The starting design was a 126-residue nanobody (VHH) for which modelling found no reliable placement on its target, a HicB-like antitoxin domain-containing protein from Megalodesulfovibrio gigas. Nothing was measured experimentally: all structures and effects on binding are computational predictions.

Target sequence, possibly one domain of the protein: MELTIEFDREDDGRWIAEVPELPGVLVYGVTREEAEDRATALAFRVLAEQIEGGAIHSRQTKTVCFA

Starting design: QVQLVESGGGLVQAGDSLRLSCAASGRTLKRYPDGWFRQALGKEREFVAVIFSSNGNTYYTDSVKGRFTISRDNAKNTVYLQMNSLKPEDTAVYYCARDGPGYGYSYASSSEYDYWGQGTQVTVSS

Predicted starting complex, target first:
């Protein structure tokens, strides 16, 4: 499974990280690395919820790559 | 600041369709969700639908899935909620809302949205 982390900045300097393939994975961070870490953590929580709810099988997440 | 104005509500019969509009103006965030929420008399405000500006992804509460469609016209800065096969239980004041990125999985929580419209009444008679 390949996911994308997209980065942006608000005018006030806050970093934005979004994983567009997953529902609601859109976060702020003070630094780019913090935003990346928060988006990554949230992505795993969303994937866990999708597996438990039956929307995907665990075999679809055998390898997760963030591009 | 962002200003949101809903329109398109009204009184209809069960099985009818309505299309709500939410015109946005003012300050533009770079990435944001736009949501529809509803509040029936004596009930808490509940999530209906959301669309994300960056990729157009949409999510719905289960009770409207397959009947309601959220969409966005970027040129008009307007968000729509197409409501088909309306039921009496869909009767509520419908609110549009906009937020920015957050620290968590919260697009369905009304407390996470900073900007709200005034609401538009939808009444579905049997």
């Amino acid at each position: 499974m390949e996911l994308t982390i997209e980065f942006d900045r608000e005018d006030d300097g806050r970093w934005i990280a979004e994983v567009p393939e997953l529902p609601g994975v859109l976060v702020y961070g003070v630094t780019r690395e913090e935003a990346e870490d928060r988006a990554t953590a949230l992505a795993f929580r969303v994937l866990a919820e999708q597996i438990e709810g039956g929307a995907i099988h665990s075999r679809q997440t055998k390898t997760v790559c963030f591009a | 600041q962002v200003q949101l104005v809903e329109s398109g509500g009204g009184l209809v019969q069960a099985g009818d369709s309505l299309r709500l509009s939410c015109a946005a103006s003012g300050r533009t965030l770079k990435r944001y969700p736009d949501g529809w929420f509803r509040q029936a008399l004596g009930k808490e405000r509940e999530f209906v639908a959301v669309i994300f500006s960056s990729n157009g992804n949409t999510y719905y509460t289960d009770s409207v899935k397959g009947r309601f469609t959220i969409s966005r016209d970027n040129a008009k800065n307007t968000v729509y909620l197409q409501m088909n096969s309306l039921k009496p239980e869909d009767t509520a004041v419908y609110y549009c809302a906009r937020d920015g990125p957050g620290y968590g999985y919260s697009y369905a929580s009304s407390s996470e949205y900073d900007y709200w419209g005034q609401g538009t009444q939808v009444t579905v008679s049997s």

Residues are numbered sequentially along each chain, not by an antibody scheme. Each variant was built on, and compared with, the current lead, initially the starting design.

## Variant 1: S54D and P101Y

Combining S54D in CDR2 with P101Y in CDR3 reduced predicted binding. The changes added a negative charge and replaced a rigid proline with a large aromatic residue. Neither design had a dependable pose, and the two effects could not be separated.

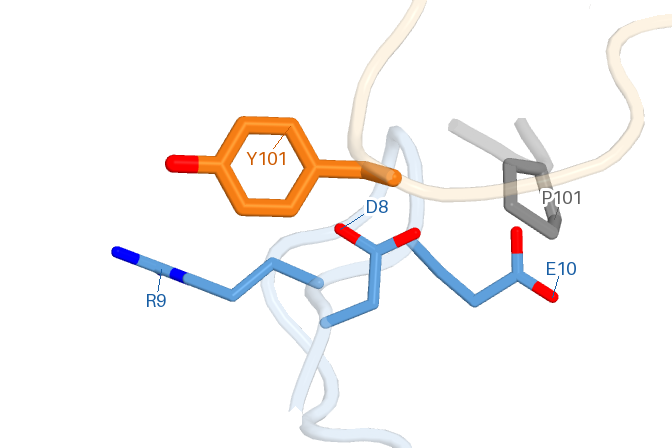
P101Y near target Asp8, Arg9 and Glu10, with the old binder overlaid on the new pose; in close-ups the old side chain is gray, the new one orange and target residues blue. Each close-up shows one of several predicted models, with close polar atoms joined by dashes; the description keeps to bonds found in a majority of the models.

## Variant 2: K30Y

K30Y, in CDR1, gave a poorer predicted binder. Tyrosine removed a positive charge that might have suited this acidic target, but the nanobody's placement remained too uncertain to identify a lost contact.

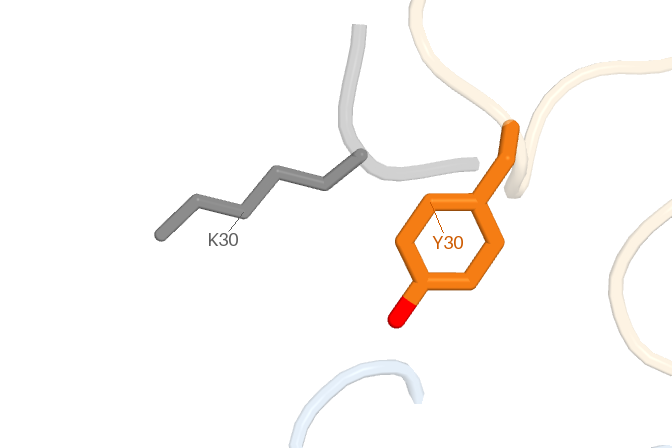
K30Y, with the old binder overlaid on the new pose and no target residue near enough to draw.

## Variant 3: K30R and Y105P

K30R in CDR1 together with Y105P in CDR3 was expected to hurt binding. The first kept the positive charge, while the second removed an aromatic ring and constrained the backbone. No trustworthy pose emerged to implicate either.

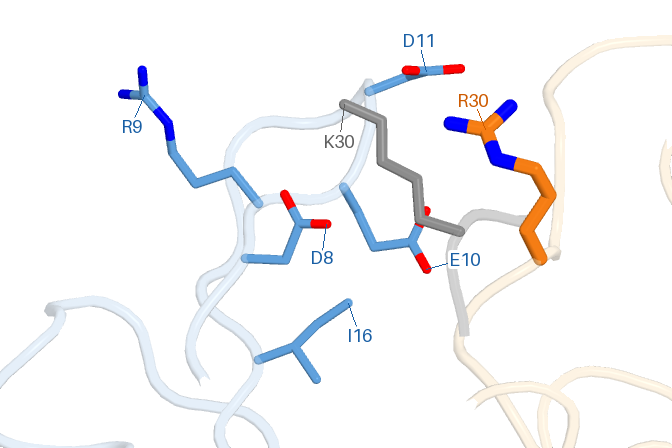
K30R with target Asp8, Arg9, Glu10, Asp11 and Ile16.

## Variant 4: R31I

R31I, in CDR1, was a predicted loss. A long, charged side chain able to donate hydrogen bonds became a branched hydrophobic one. With the binding mode unresolved before and after, contacts offered no explanation.

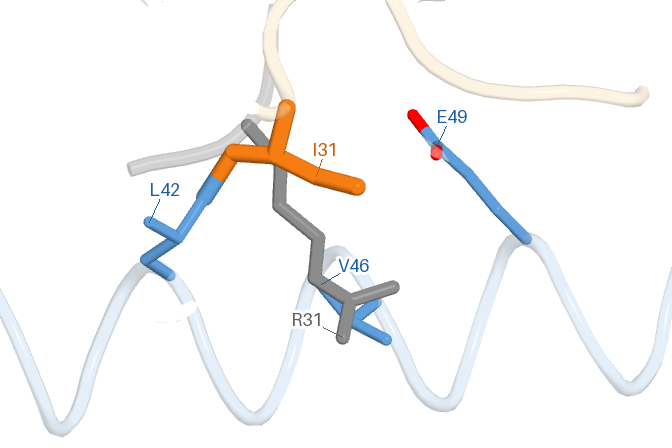
R31I near target Leu42, Val46 and Glu49, with the old binder overlaid on the new pose.

## Variant 5: Y59S

Predicted binding was essentially unchanged by Y59S in CDR2. The small serine made no persistent contact with the target, and the original tyrosine's role could not be read from the uncertain starting model. The change was not kept.

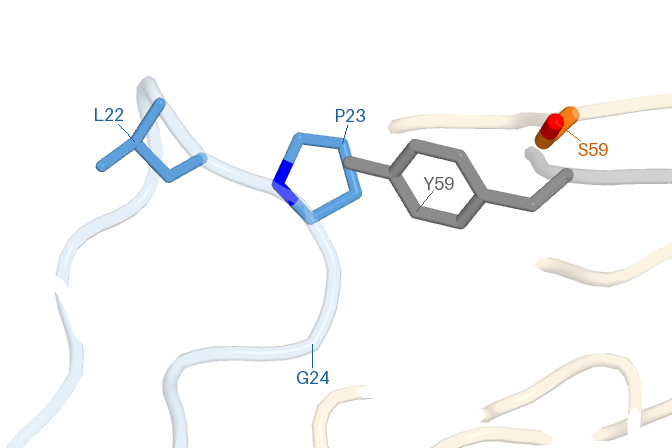
Y59S with target Leu22, Pro23 and Gly24.

## Variant 6: K30R

On its own, K30R was expected to reduce affinity, again without a settled pose. Since both arginine and tyrosine fared worse than lysine, positive charge alone seemed not to account for the preference at binder position 30.

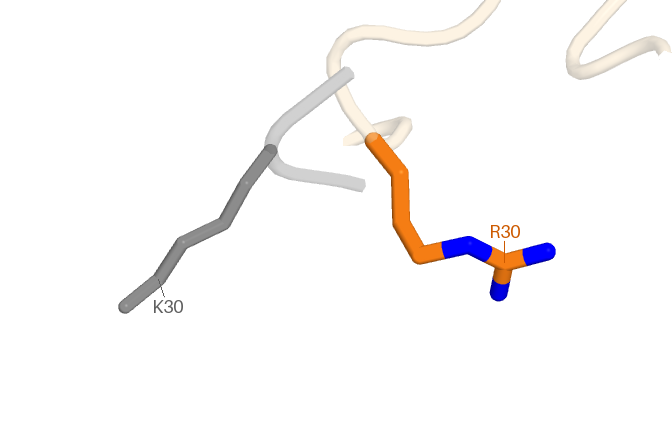
K30R, with the old binder overlaid on the new pose and no target residue within drawing range.

## Variant 7: G100V

G100V, in CDR3, left predicted binding about the same. Valine restricts the backbone more than glycine does, but this did not give the nanobody a defined position on the target. The starting design remained the current lead.

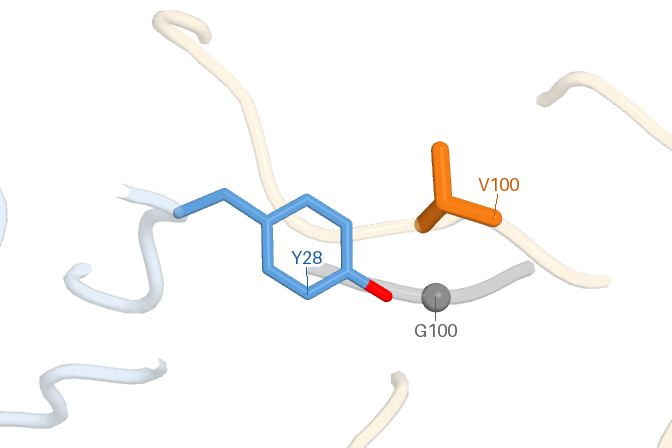
G100V with target Tyr28.

## Variant 8: G100V and Y103D

Pairing G100V with Y103D, both in CDR3, improved predicted binding. A defined pose now appeared, in which binder Val100 brushed target Tyr28 and binder Asp103 lay in light contact with target Arg38, Leu42 and Arg45. An acidic side chain plausibly suited the two arginines better than tyrosine had.

Because G100V alone had been neutral, the comparison pointed to Y103D, although that change was never tested without the valine. Both were carried forward in the new lead.

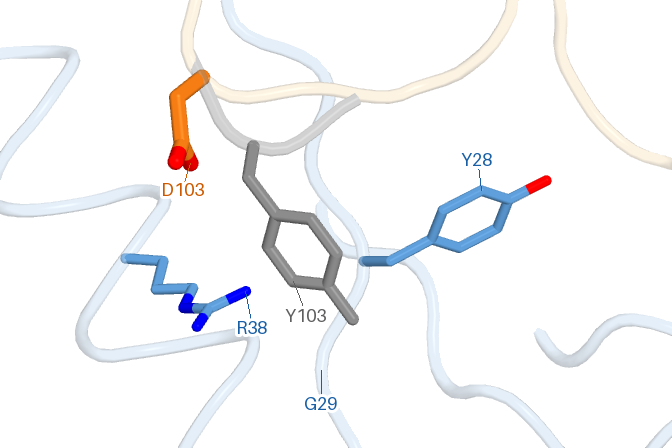
Y103D with target Tyr28, Gly29 and Arg38.

## Variant 9: G102W

G102W, in CDR3, produced a much poorer predicted binder. In the current lead, Gly102 formed a main-chain hydrogen bond with the backbone of Leu26, on a target strand. With tryptophan, the model no longer placed the nanobody reliably. Such close backbone pairing probably left no room for a bulky ring, or required a conformation that glycine adopts more easily.

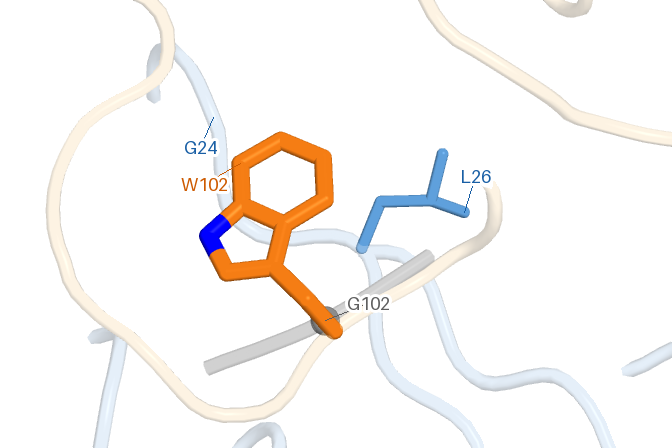
G102W with target Gly24 and Leu26.

## Variant 10: P101G

A large predicted loss followed P101G. Binder Pro101 had rested against Leu26, Val27 and Tyr28 of the same target strand, whereas the glycine variant had no well-defined pose. Removing the ring took away nonpolar surface and loosened the loop beside the Gly102 hydrogen bond, either of which could have contributed.

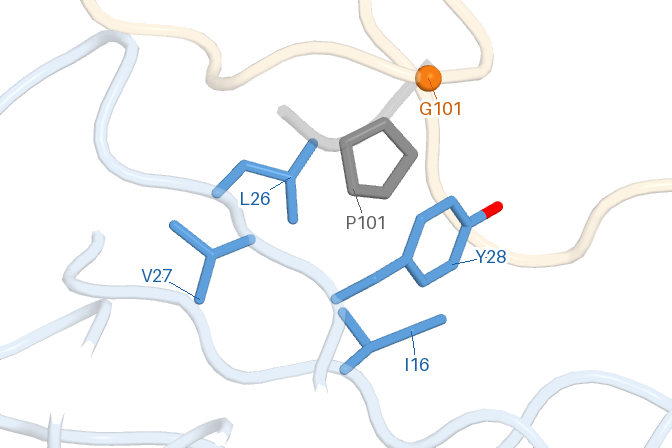
P101G near target Ile16, Leu26, Val27 and Tyr28, with the variant overlaid on the earlier design's pose.

## Variant 11: D99K

D99K, in CDR3, was expected to enhance affinity greatly. Neither the aspartate nor the lysine touched the target consistently, so direct contacts did not explain the result. The charge reversal may have favored a useful loop conformation or complemented the target's overall negative charge. This variant became the current lead.

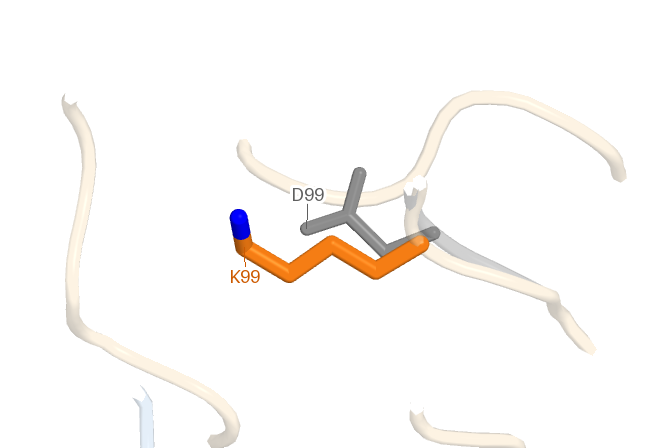
D99K, with no target residue close enough to be shown.

## Variant 12: S111D

S111D, further along CDR3, made no appreciable difference to predicted binding and was not retained. Both side chains lacked lasting contact with the target. The tolerance for an added acid here suggested that net charge alone was not the reason for the effect of D99K.

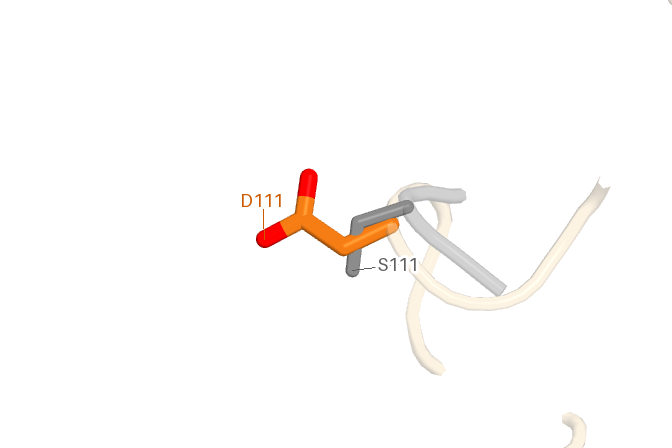
S111D, with no target residue nearby to draw.

## Variant 13: D103E

With D103E, predicted binding stayed at about the same level. Binder Asp103 had only grazed target Arg38, Leu42 and Arg45, while the longer glutamate formed a salt bridge with Arg45. The ion pair's benefit may have been offset by the cost of desolvating and ordering a flexible side chain. Aspartate was kept.

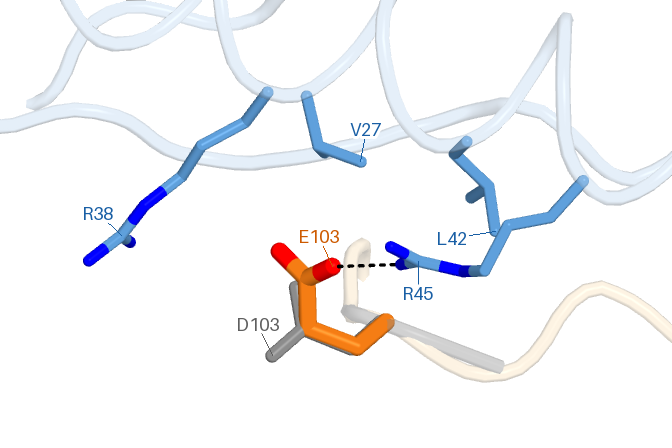
D103E with target Val27, Arg38, Leu42 and Arg45.

## Variant 14: P33I

P33I, in CDR1, brought a large predicted gain. Isoleucine lay against target Leu26, as proline had, and binder Pro101 gained a contact with target Ile16. The branched hydrophobic side chain may have fitted Leu26 better, or releasing proline's backbone constraint may have let CDR1 and CDR3 settle more closely on the strands. The change was carried into the new lead.

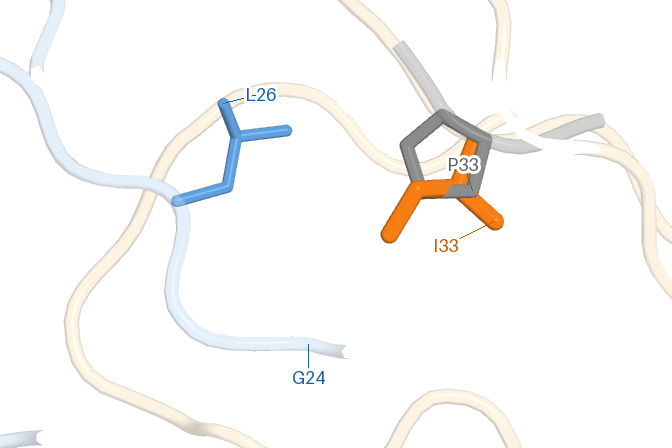
P33I with target Gly24 and Leu26.

## Variant 15: P101E

Predicted binding was sharply reduced by P101E. Binder Pro101 had covered target Ile16, Leu26, Val27 and Tyr28, but glutamate made only a glancing contact with target Arg14.

CDR1 also rearranged. Binder Lys30 switched its salt bridge from target Asp11 to Asp8. Binder Arg31 lost its packing against target Asp8 and Leu26 and gained hydrogen bonds involving backbone with Glu10 and Tyr28. These new polar contacts apparently could not replace the nonpolar fit. Together with P101G, the result suggested that this site favored a compact, rigid, hydrophobic residue.

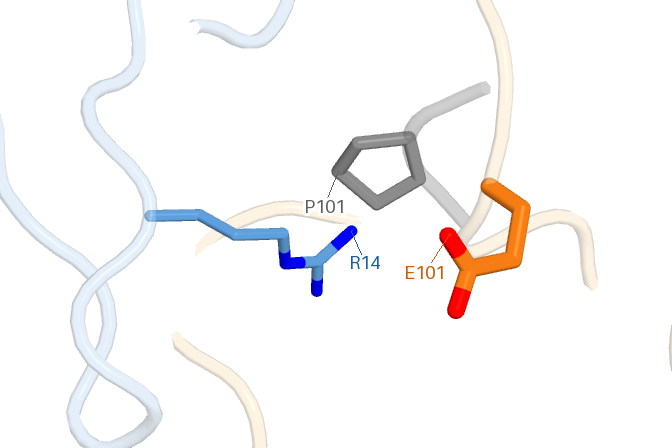
P101E near target Arg14, with the old binder overlaid on the new pose.

## Variant 16: R31D

R31D was expected to hurt binding severely. Binder Arg31 had formed salt bridges with target Glu6, Asp8 and Glu18 while lying against Asp8, Ile16 and Leu26. With aspartate, no dependable pose remained. A short acid would be expected to lose that packing and repel the acidic cluster. The earlier loss with R31I, though obtained without a defined pose, was also consistent with a need for positive charge here.

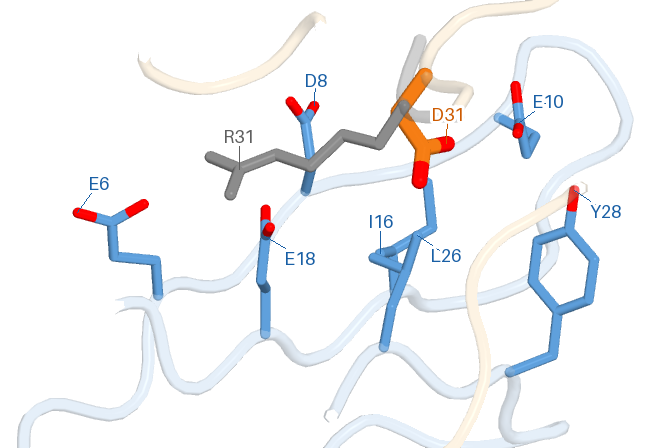
R31D near target Glu6, Asp8, Glu18, Ile16 and Leu26, with the variant overlaid on the earlier design's pose.

## The final design and what the predictions favor

The best design was variant 14, carrying P33I, D99K, G100V and Y103D. It was a far better predicted binder than the start, and its interface was modelled with confidence.

Final design: QVQLVESGGGLVQAGDSLRLSCAASGRTLKRYIDGWFRQALGKEREFVAVIFSSNGNTYYTDSVKGRFTISRDNAKNTVYLQMNSLKPEDTAVYYCARKVPGDGYSYASSSEYDYWGQGTQVTVSS

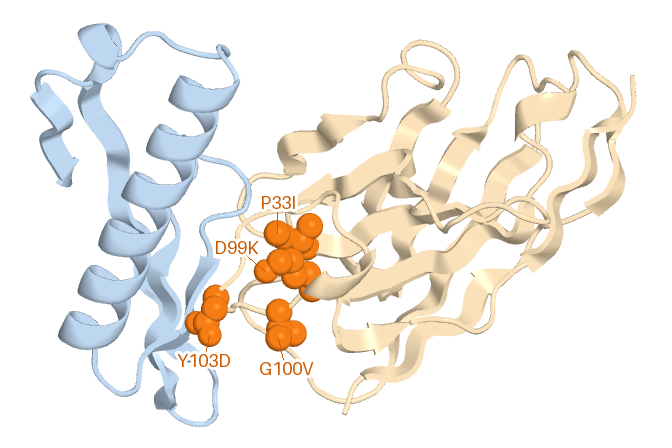
The whole final complex, with the target pale blue, the binder pale orange and side chains that differ from the start as orange spheres.

The predictions favored a close hydrophobic fit around target Leu26. Binder Pro101 covered Ile16 and Leu26 through Tyr28, Ile33 met Leu26 from CDR1, and Gly102 paired with its backbone. Beside this patch, the acidic face favored basic side chains, above all binder Arg31 against target Glu6, Asp8 and Glu18. Binder Lys30 and Arg27 added salt bridges with target Asp11 and Asp12, respectively, although Arg27 also lay near the like-charged target Arg14.

Aromatic residues lined the rim, with their individual importance less well established. Binder Phe52, Tyr59 and Tyr107 rested on target Pro23. Binder Tyr105 lay along the helical residues Leu42, Val46 and Glu49 and hydrogen-bonded to the last, while binder Ser54 hydrogen-bonded to target Glu18. In CDR3, the predictions also favored lysine over aspartate at position 99, despite its lack of steady contact, and either acid at position 103 in designs carrying Val100.

The predictions argued against bulk at binder position 102, glycine or an acid at 101, loss or reversal of the charge at 31 and, on less certain structural grounds, replacing Lys30. An added salt bridge did not by itself improve predicted binding, so the favored course is to preserve the hydrophobic fit and the Arg31 network first.